User: The target is an archaeal DUF3368 domain-containing protein: MKVVSNSSPLIFLSAVGMLDLLKAEFEEILVPEAVYDEVTSNELKGSNEVKHADWIKALPIKNIDVISFLPILDRGEESAIVLSIEQNADLILLDDLAGRRAAMMQGLNVMGTLGFLKVMHRKGRIKNFKEVLDSLQKHGFWMNADLYSRMLED

The starting design is a 67-residue minibinder: RFYRFFSSISRKVRRFLYEIAYRENLSYETQKEKAKEKIRELARKAGLSEDEIEEMIDYVLAIFFGV

Co-folded model of the target and the binder:
Amino acid sequence: MKVVSNSSPLIFLSAVGMLDLLKAEFEEILVPEAVYDEVTSNELKGSNEVKHADWIKALPIKNIDVISFLPILDRGEESAIVLSIEQNADLILLDDLAGRRAAMMQGLNVMGTLGFLKVMHRKGRIKNFKEVLDSLQKHGFWMNADLYSRMLED
Amino acid sequence: RFYRFFSSISRKVRRFLYEIAYRENLSYETQKEKAKEKIRELARKAGLSEDEIEEMIDYVLAIFFGV
């Protein structure tokens, strides 16, 4: 499976100690150079983990003209969508609503940090799922009470 | 084998969900259950094992009903 990620899933998975689940599930994650530069900056927690993850591959985007057909998004999101199209990615990891909508309009399969963690939980890969969700909220991942409850029920 | 069918099943489920959206008045939970049934149908036709079918359901539901 060919998977491209934006910054947010990498940042949050690293923050909660679950980054290696991406390697175990997908073997390799592709990111555009703009995303790699963002998540490996010394300003972010987990930047060293991503720098030392040889299974996270930074690639340049080649077809900048595709960006002109996207809504105004941040640079990382635009680059991740373009890279996914260029690479014929099976899945793109995105959390922000505008980026998710843009990727869906391009016919891409989209999953967020919570969606990935839910799949890993249902596969039995997470020892204490409630603790992981609580840690995400502590690190600033927004979940309303209904979403939080639905994540724990299924 | 599982990965070979992921993109094709996801595409067919997207079309299916778009088609039933015109029915209106379907609850979120009803749409989710109909999606599960469609995924099972498609995965069985592809020859996936029962474990692979459940994994396919989890992935495809996360795409269309997750965050």
């Amino acid at each position: 499976m060919k998977v491209v990620s934006n910054s947010s899933p990498l940042i949050f998975l690293s923050a909660v100690g679950m980054l290696d689940l991406l390697k175990a599930e997908f073997e390799e994650i592709l990111v555009p150079e703009a995303v790699y530069d963002e998540v490996t900056s010394n300003e972010l927690k987990g930047s060293n983990e991503v720098k030392h993850a040889d299974w996270i591959k930074a690639l340049p985007i080649k077809n900048i003209d595709v960006i002109s057909f996207l809504p105004i998004l941040d640079r990382g999101e635009e680059s991740a969508i373009v890279l996914s199209i260029e690479q014929n990615a099976d899945l793109i990891l995105l959390d922000d609503l505008a980026g998710r909508r843009a990727a869906m309009m391009q016919g891409l399969n989209v999953m967020g940090t919570l969606g990935f963690l839910k799949v890993m939980h249902r596969k039995g890969r997470i020892k204490n799922f409630k603790e992981v969700l609580d840690s995400l909220q502590k690190h600033g991942f927004w979940m309303n009470a209904d979403l939080y409850s639905r994540m724990l029920e299924d | 084998r599982f990965y070979r069918f992921f993109s094709s099943i996801s595409r067919k489920v997207r079309r299916f969900l778009y088609e039933i959206a015109y029915r209106e008045n379907l609850s979120y939970e009803t749409q989710k259950e109909k999606a599960k049934e469609k995924i099972r149908e498609l995965a069985r036709k592809a020859g996936l094992s029962e474990d692979e079918i459940e994994e396919m359901i989890d992935y495809v539901l996360a795409i269309f009903f997750g965050v």

Where do they meet?

Advisor: The binder's first helix lies against target Met1, Glu25, Asp90 and Asn109. Its third helix covers a largely hydrophobic patch including Phe26, Leu91, Met111 and Val119, flanked by Arg122 and Lys123, and its tail reaches Leu114 and Leu147. All structures and outcomes here are computed, not measured. Each step is compared with the reference, the best design so far.

User: What happens with asparagine in place of binder Glu55 and lysine in place of Ala62?

Advisor: The calculation strongly disfavors the pair, and no reliable pose emerges. In the reference, Glu55 forms a salt bridge with target Lys123, while Ala62 grazes Met111, Gly115 and Val119. Asparagine removes the charge and lysine may crowd that patch, so either could be responsible.

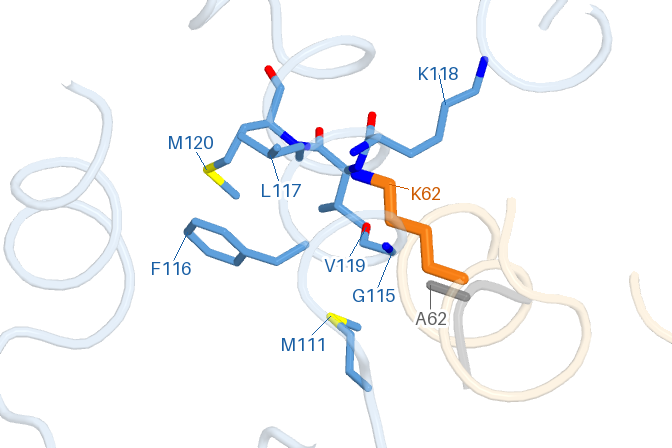
Lysine in place of Ala62, overlaid on the reference pose near Met111, Gly115 and Val119, with the old side chain gray, the new one orange and target residues blue. Dashes in these pictures mark polar contacts in a single prediction; the text goes by what most predictions agree on, which may be fewer bonds.

User: Histidine in place of Tyr3, and leucine in place of Lys32?

Advisor: Predicted binding is essentially unchanged, and the reference stays. His3 still rests on target Met1 but loses tyrosine's hydrogen bond to the Glu25 backbone. Leu32 gives up a salt bridge with target Asp154. Neither link appears essential.

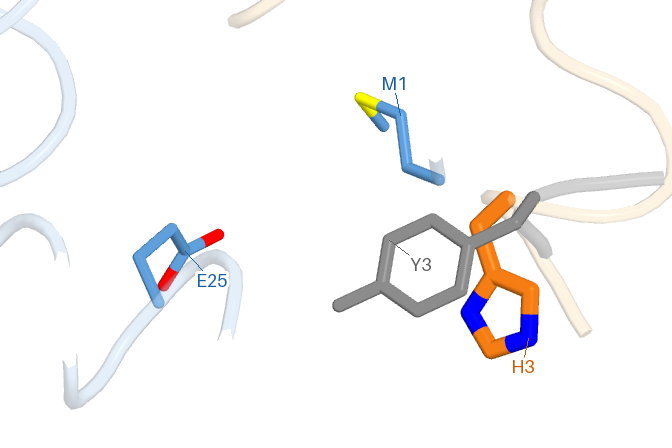
Histidine in place of Tyr3, beside target Met1 and Glu25.

User: What about lysine in place of Ala21?

Advisor: This is predicted to boost binding and becomes the reference. Neither residue at this first-helix position keeps contact with the target, and binder Phe6 even loses its packing on Asn109. The contacts do not explain the gain.

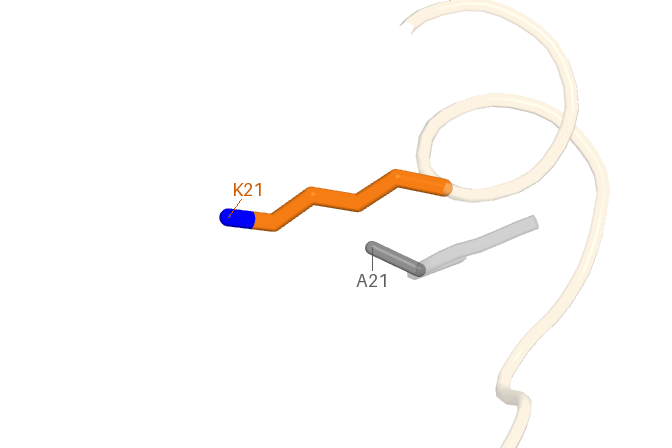
Lysine in place of Ala21, with no target residue close enough to draw.

User: Glutamate in place of Asp58, with arginine in place of Ala62?

Advisor: Predicted binding is sharply reduced, with no dependable pose. Asp58 pairs with target Arg122 in the reference, and glutamate retains that charge with a longer reach. I suspect the bulky arginine, facing the surface around target Gly115, but the substitutions are not separated.

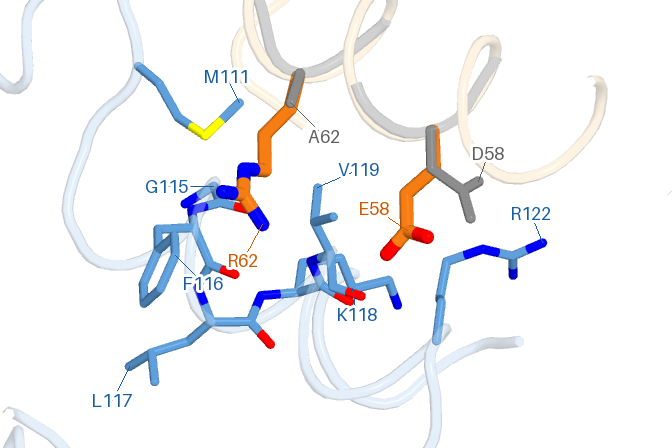
Arginine in place of Ala62 and glutamate in place of Asp58, overlaid on the reference pose near target Gly115, Val119 and Arg122.

User: And glutamate in place of Phe6?

Advisor: The modelled interaction gets weaker, so Phe6 stays. Its ring packs against target Met1 and Asp90, whereas glutamate holds no lasting contact and is probably repelled by Asp90. Although binder Ala62 settles against Gly115, Ser7 loses its hydrogen bond to Asp90, and Arg14 its bond to the Leu108 backbone.

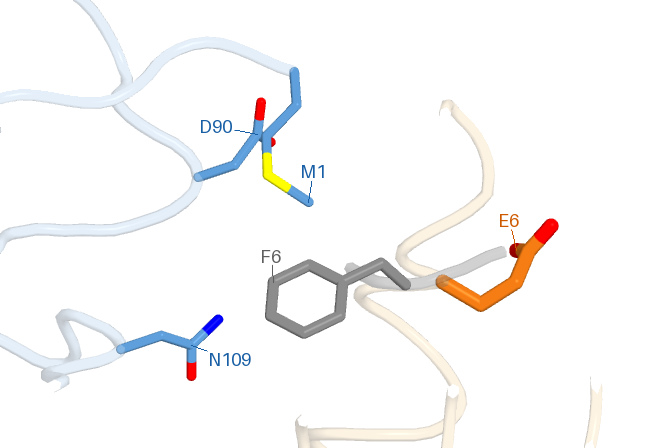
Glutamate in place of Phe6, near target Met1, Asp90 and Asn109.

User: Lysine in place of Tyr3, together with valine in place of Ile63?

Advisor: The calculation favors this pair, and both are carried forward. Lys3 preserves the packing on target Met1 and the hydrogen bond to the Glu25 backbone, and forms a salt bridge with the Glu25 side chain, where tyrosine offered a hydrogen bond. The smaller Val63 keeps Asn109 but leaves Leu91, and binder Phe6 now reaches both. Either the charge pairing or the repacking could account for the gain.

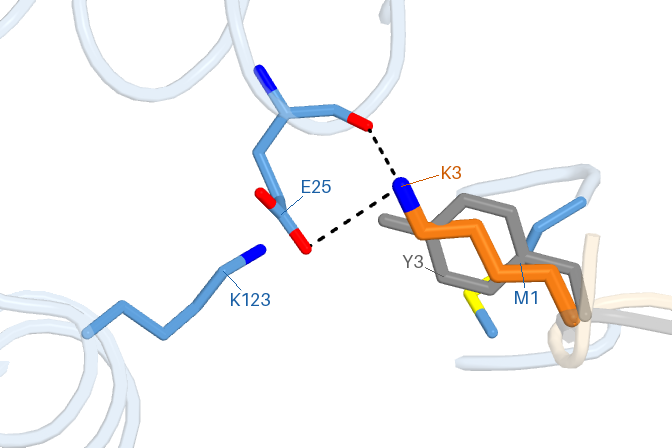
Lysine in place of Tyr3, near target Met1, Glu25 and Lys123.

User: How about asparagine in place of Ser10 and arginine in place of Glu55?

Advisor: They are predicted to diminish binding greatly, and the pose becomes uncertain. Ser10 only brushes target Asn109 in the reference. Arginine would put a positive charge beside Lys123, the partner of Glu55, which is a plausible cause, though Asn10 may contribute.

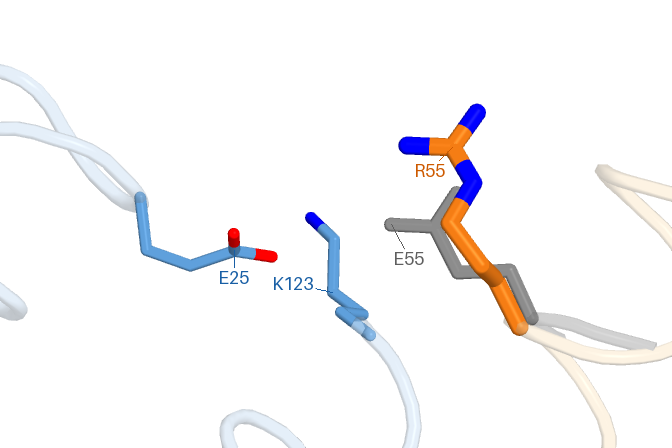
Arginine in place of Glu55, near target Glu25 and Lys123.

User: Glutamate in place of Tyr59, and alanine in place of Val63?

Advisor: Predicted binding falls steeply, leaving no trustworthy pose. Tyr59 lies against target Phe26, Met111 and Val119 and hydrogen-bonds to Glu25. Glutamate would bring a charge into that greasy patch, next to another acid, while alanine would offer less to pack on Asn109.

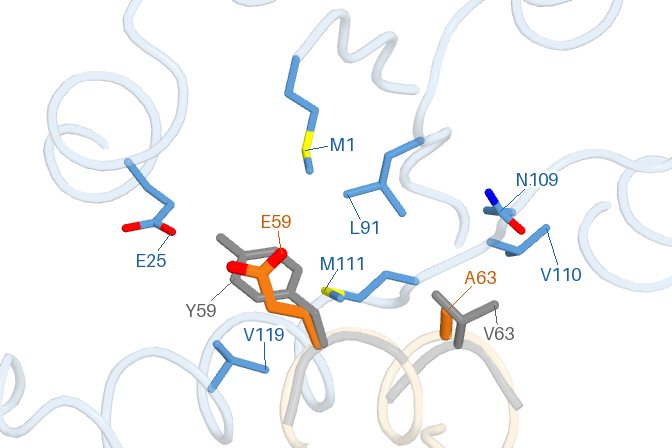
Glutamate in place of Tyr59 and alanine in place of Val63, overlaid on the reference pose near target Glu25, Asn109, Met111 and Val119.

User: What of alanine in place of Arg15 and leucine in place of Val60?

Advisor: The modelled interaction gets stronger, making this the reference. Neither position holds a contact with the target, before or after. Elsewhere, binder Ser10 gains a hydrogen bond to Asn109, and Phe6 slips off Leu91. Both new residues suit helices, so the effect may come through the binder's own fold.

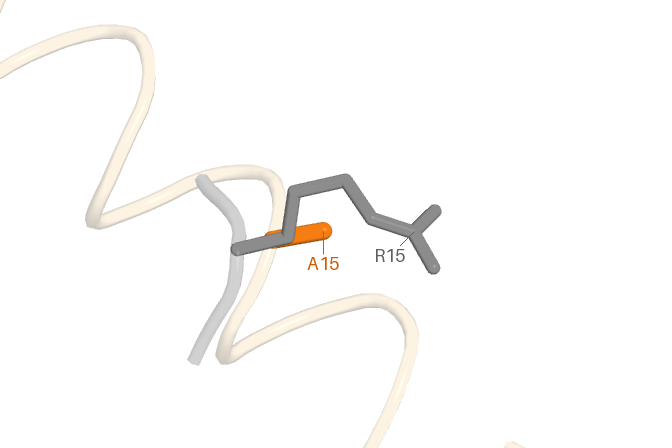
Alanine in place of Arg15, with no target residue within drawing range.

User: Glutamate in place of Lys3, plus asparagine in place of Phe6?

Advisor: That combination is heavily disfavored by the calculation. Both positions let go of target Met1, and position 6 also leaves Asp90 and Asn109. Binder Ser7, Ser10 and Arg14 lose hydrogen bonds to Asp90 or Asn109. Binder Arg4 picks up Met1 and Glu25, but sits near the like-charged Lys123. The first helix seems poorly anchored by these more polar or acidic residues.

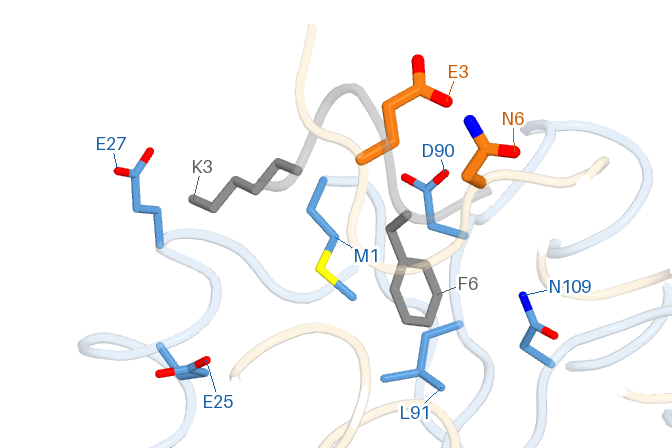
Glutamate in place of Lys3 and asparagine in place of Phe6, near target Met1, Glu25, Asp90 and Asn109.

User: Histidine in place of Tyr59, with isoleucine in place of Val63?

Advisor: Predicted binding is greatly reduced, and no convincing pose remains. Isoleucine already sat against target Asn109 in the starting design, so suspicion falls on histidine. Its smaller, more polar ring probably cannot both cover the hydrophobic patch and reach Glu25.

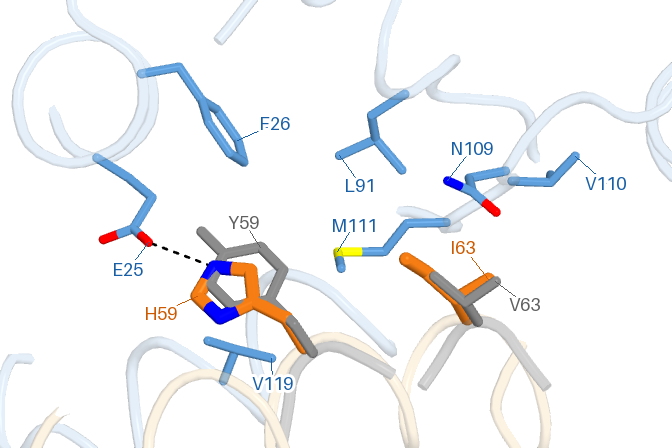
Histidine in place of Tyr59 and isoleucine in place of Val63, near target Glu25, Phe26, Asn109 and Met111.

User: Arginine in place of Glu55, now with glycine in place of Asp58?

Advisor: The modelled interaction gets much weaker. Arg55 forms a salt bridge with target Glu25 and hydrogen-bonds to its backbone, but trades attraction to Lys123 for a nearby like charge. Gly58 loses the bridge to Arg122 and may loosen the helix. The new pairing does not appear to repay these losses.

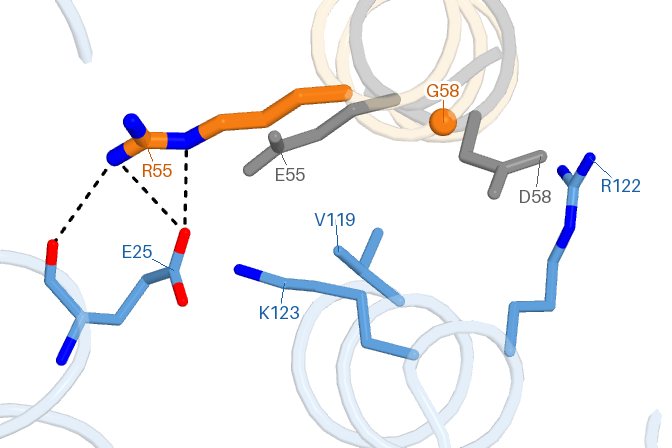
Arginine in place of Glu55 and glycine in place of Asp58, near target Glu25, Arg122 and Lys123.

User: Alanine in place of Ser10, and proline in place of Val67?

Advisor: Predicted binding is improved, and both join the reference. Ala10 gives up the hydrogen bond to target Asn109. At the tail, Pro67 keeps valine's packing on Leu114 and Leu147, exchanging backbone hydrogen bonds with Gly112 and Gly115 for one to Arg100. Binder Ala62 also settles onto Met111. Proline may steady the tail and alanine the helix, but their shares are unknown.

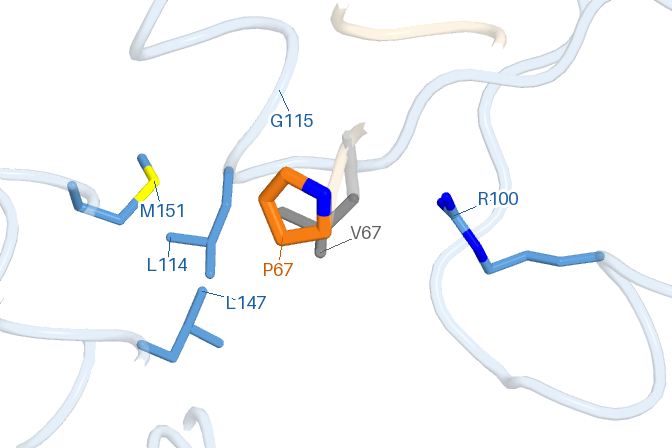
Proline in place of Val67, near target Arg100, Leu114 and Leu147.

User: Valine in place of Glu33, with methionine in place of Tyr59?

Advisor: These are predicted to diminish binding substantially. Position 33 stays clear of the target. Met59 still packs on Phe26, Met111 and Val119 but loses Glu25, while binder Lys3 loses its salt bridge and Arg14 its bond to the Leu108 backbone. Hydrophobic contact alone seems insufficient at 59, though Val33 could also disturb the second helix.

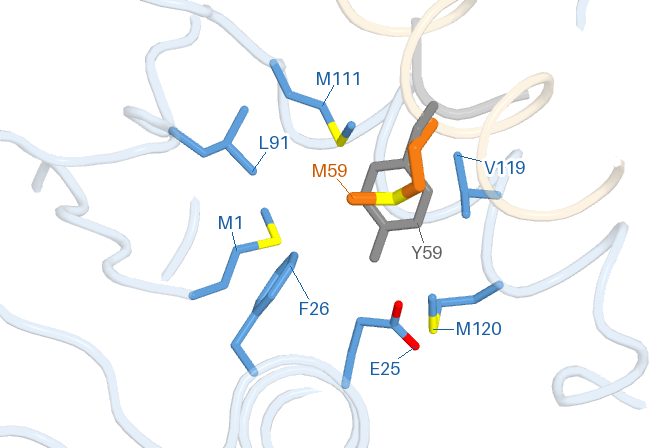
Methionine in place of Tyr59, near target Glu25, Phe26, Met111 and Val119.

User: Tyrosine in place of Phe2, and valine in place of Ala62?

Advisor: The calculation disfavors them by a wide margin. Tyr2 gains packing on target Met1, and Val62 adds Val119 to alanine's contacts with Met111 and Gly115. However, the Lys3 salt bridge and the Arg14 bond to Leu108 disappear, and Pro67 shifts from Leu147 to Met151. Valine may wedge the helix out of position, although Tyr2 cannot be excluded.

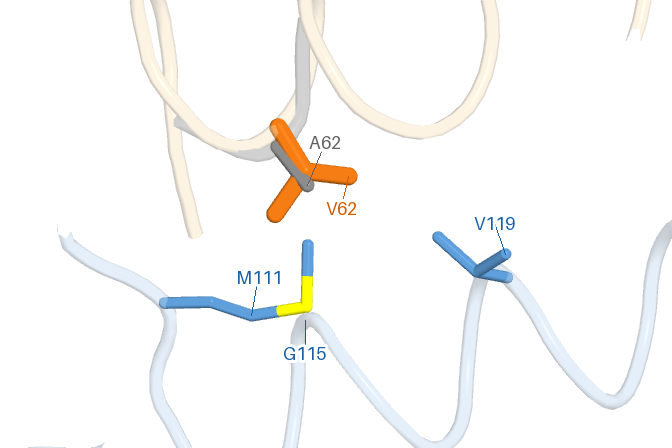
Valine in place of Ala62, against target Met111, Gly115 and Val119.

User: What does glutamate in place of Tyr18 do?

Advisor: Predicted binding stays about level, and Tyr18 is retained. Neither side chain engages the target from this first-helix position, which probably explains the tolerance.

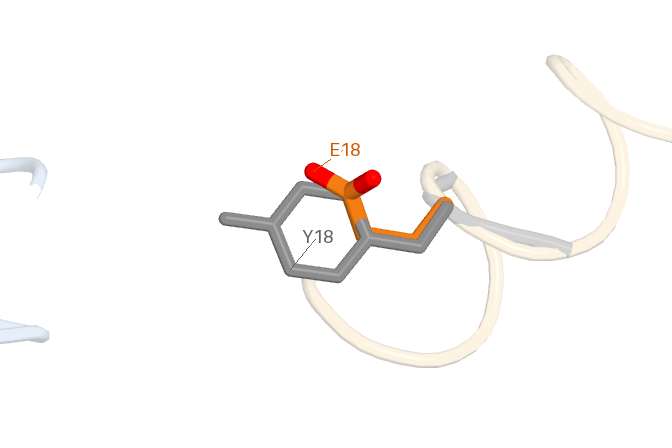
Glutamate in place of Tyr18, with no target residue near enough to show.

User: And glutamate in place of Tyr18 with glycine in place of Asp51?

Advisor: The modelled interaction is much the same, so neither is adopted. Position 51, in the third helix, likewise has no persistent target contact as either residue.

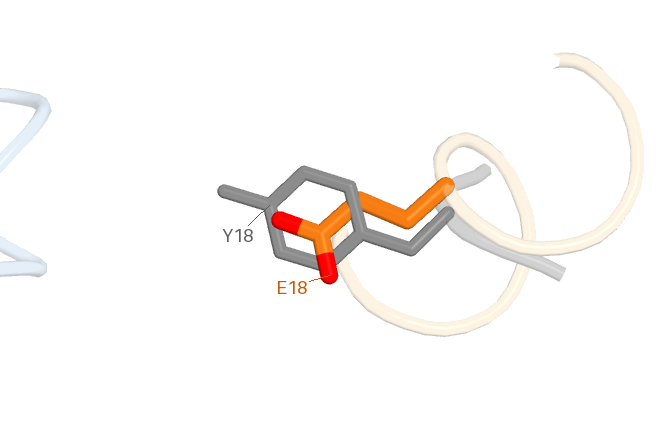
Glutamate in place of Tyr18, again with no target residue in range.

User: Which design comes out best overall?

Advisor: The one carrying Lys3, Ala10, Ala15, Lys21, Leu60, Val63 and Pro67. Its modelled interface is confident, and its predicted binding is far better than the starting design's.

Its sequence is: RFKRFFSSIARKVRAFLYEIKYRENLSYETQKEKAKEKIRELARKAGLSEDEIEEMIDYLLAVFFGP

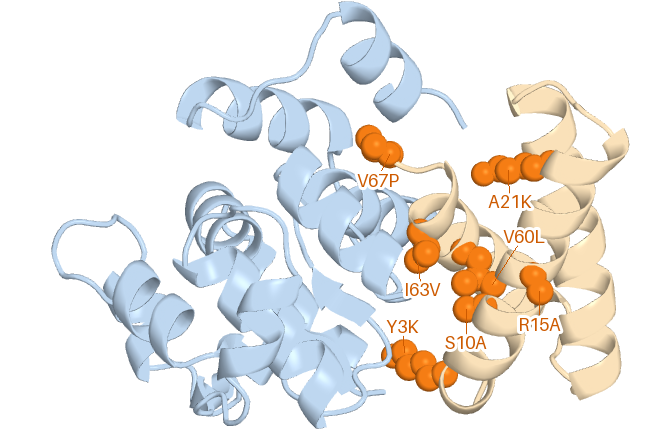
The final complex, with the target pale blue, the binder pale orange and side chains that differ from the start as orange spheres.

User: So what does this target want from a binder?

Advisor: On the binder's first helix, the predictions favor a large hydrophobic ring at 6, against target Met1, Asp90 and Asn109, and lysine at 3, paired with Glu25. Ser7 and Arg14 supply hydrogen bonds to Asp90 and Asn109.

On the third helix, they favor tyrosine at 59, which covers Phe26, Met111 and Val119 while bonding to Glu25. They also favor acids at 55 and 58 facing Lys123 and Arg122, a small alanine at 62 against Gly115, and valine at 63 on Asn109. At the tail, proline suits Leu114 and Leu147. Positions away from the target can matter too, as Lys21 shows.

The predictions argue against glutamate at 6, replacing Tyr59, enlarging Ala62 and removing the acid at 55. Apart from the first, these warnings rest on paired substitutions, so they are inferences from recurring patterns.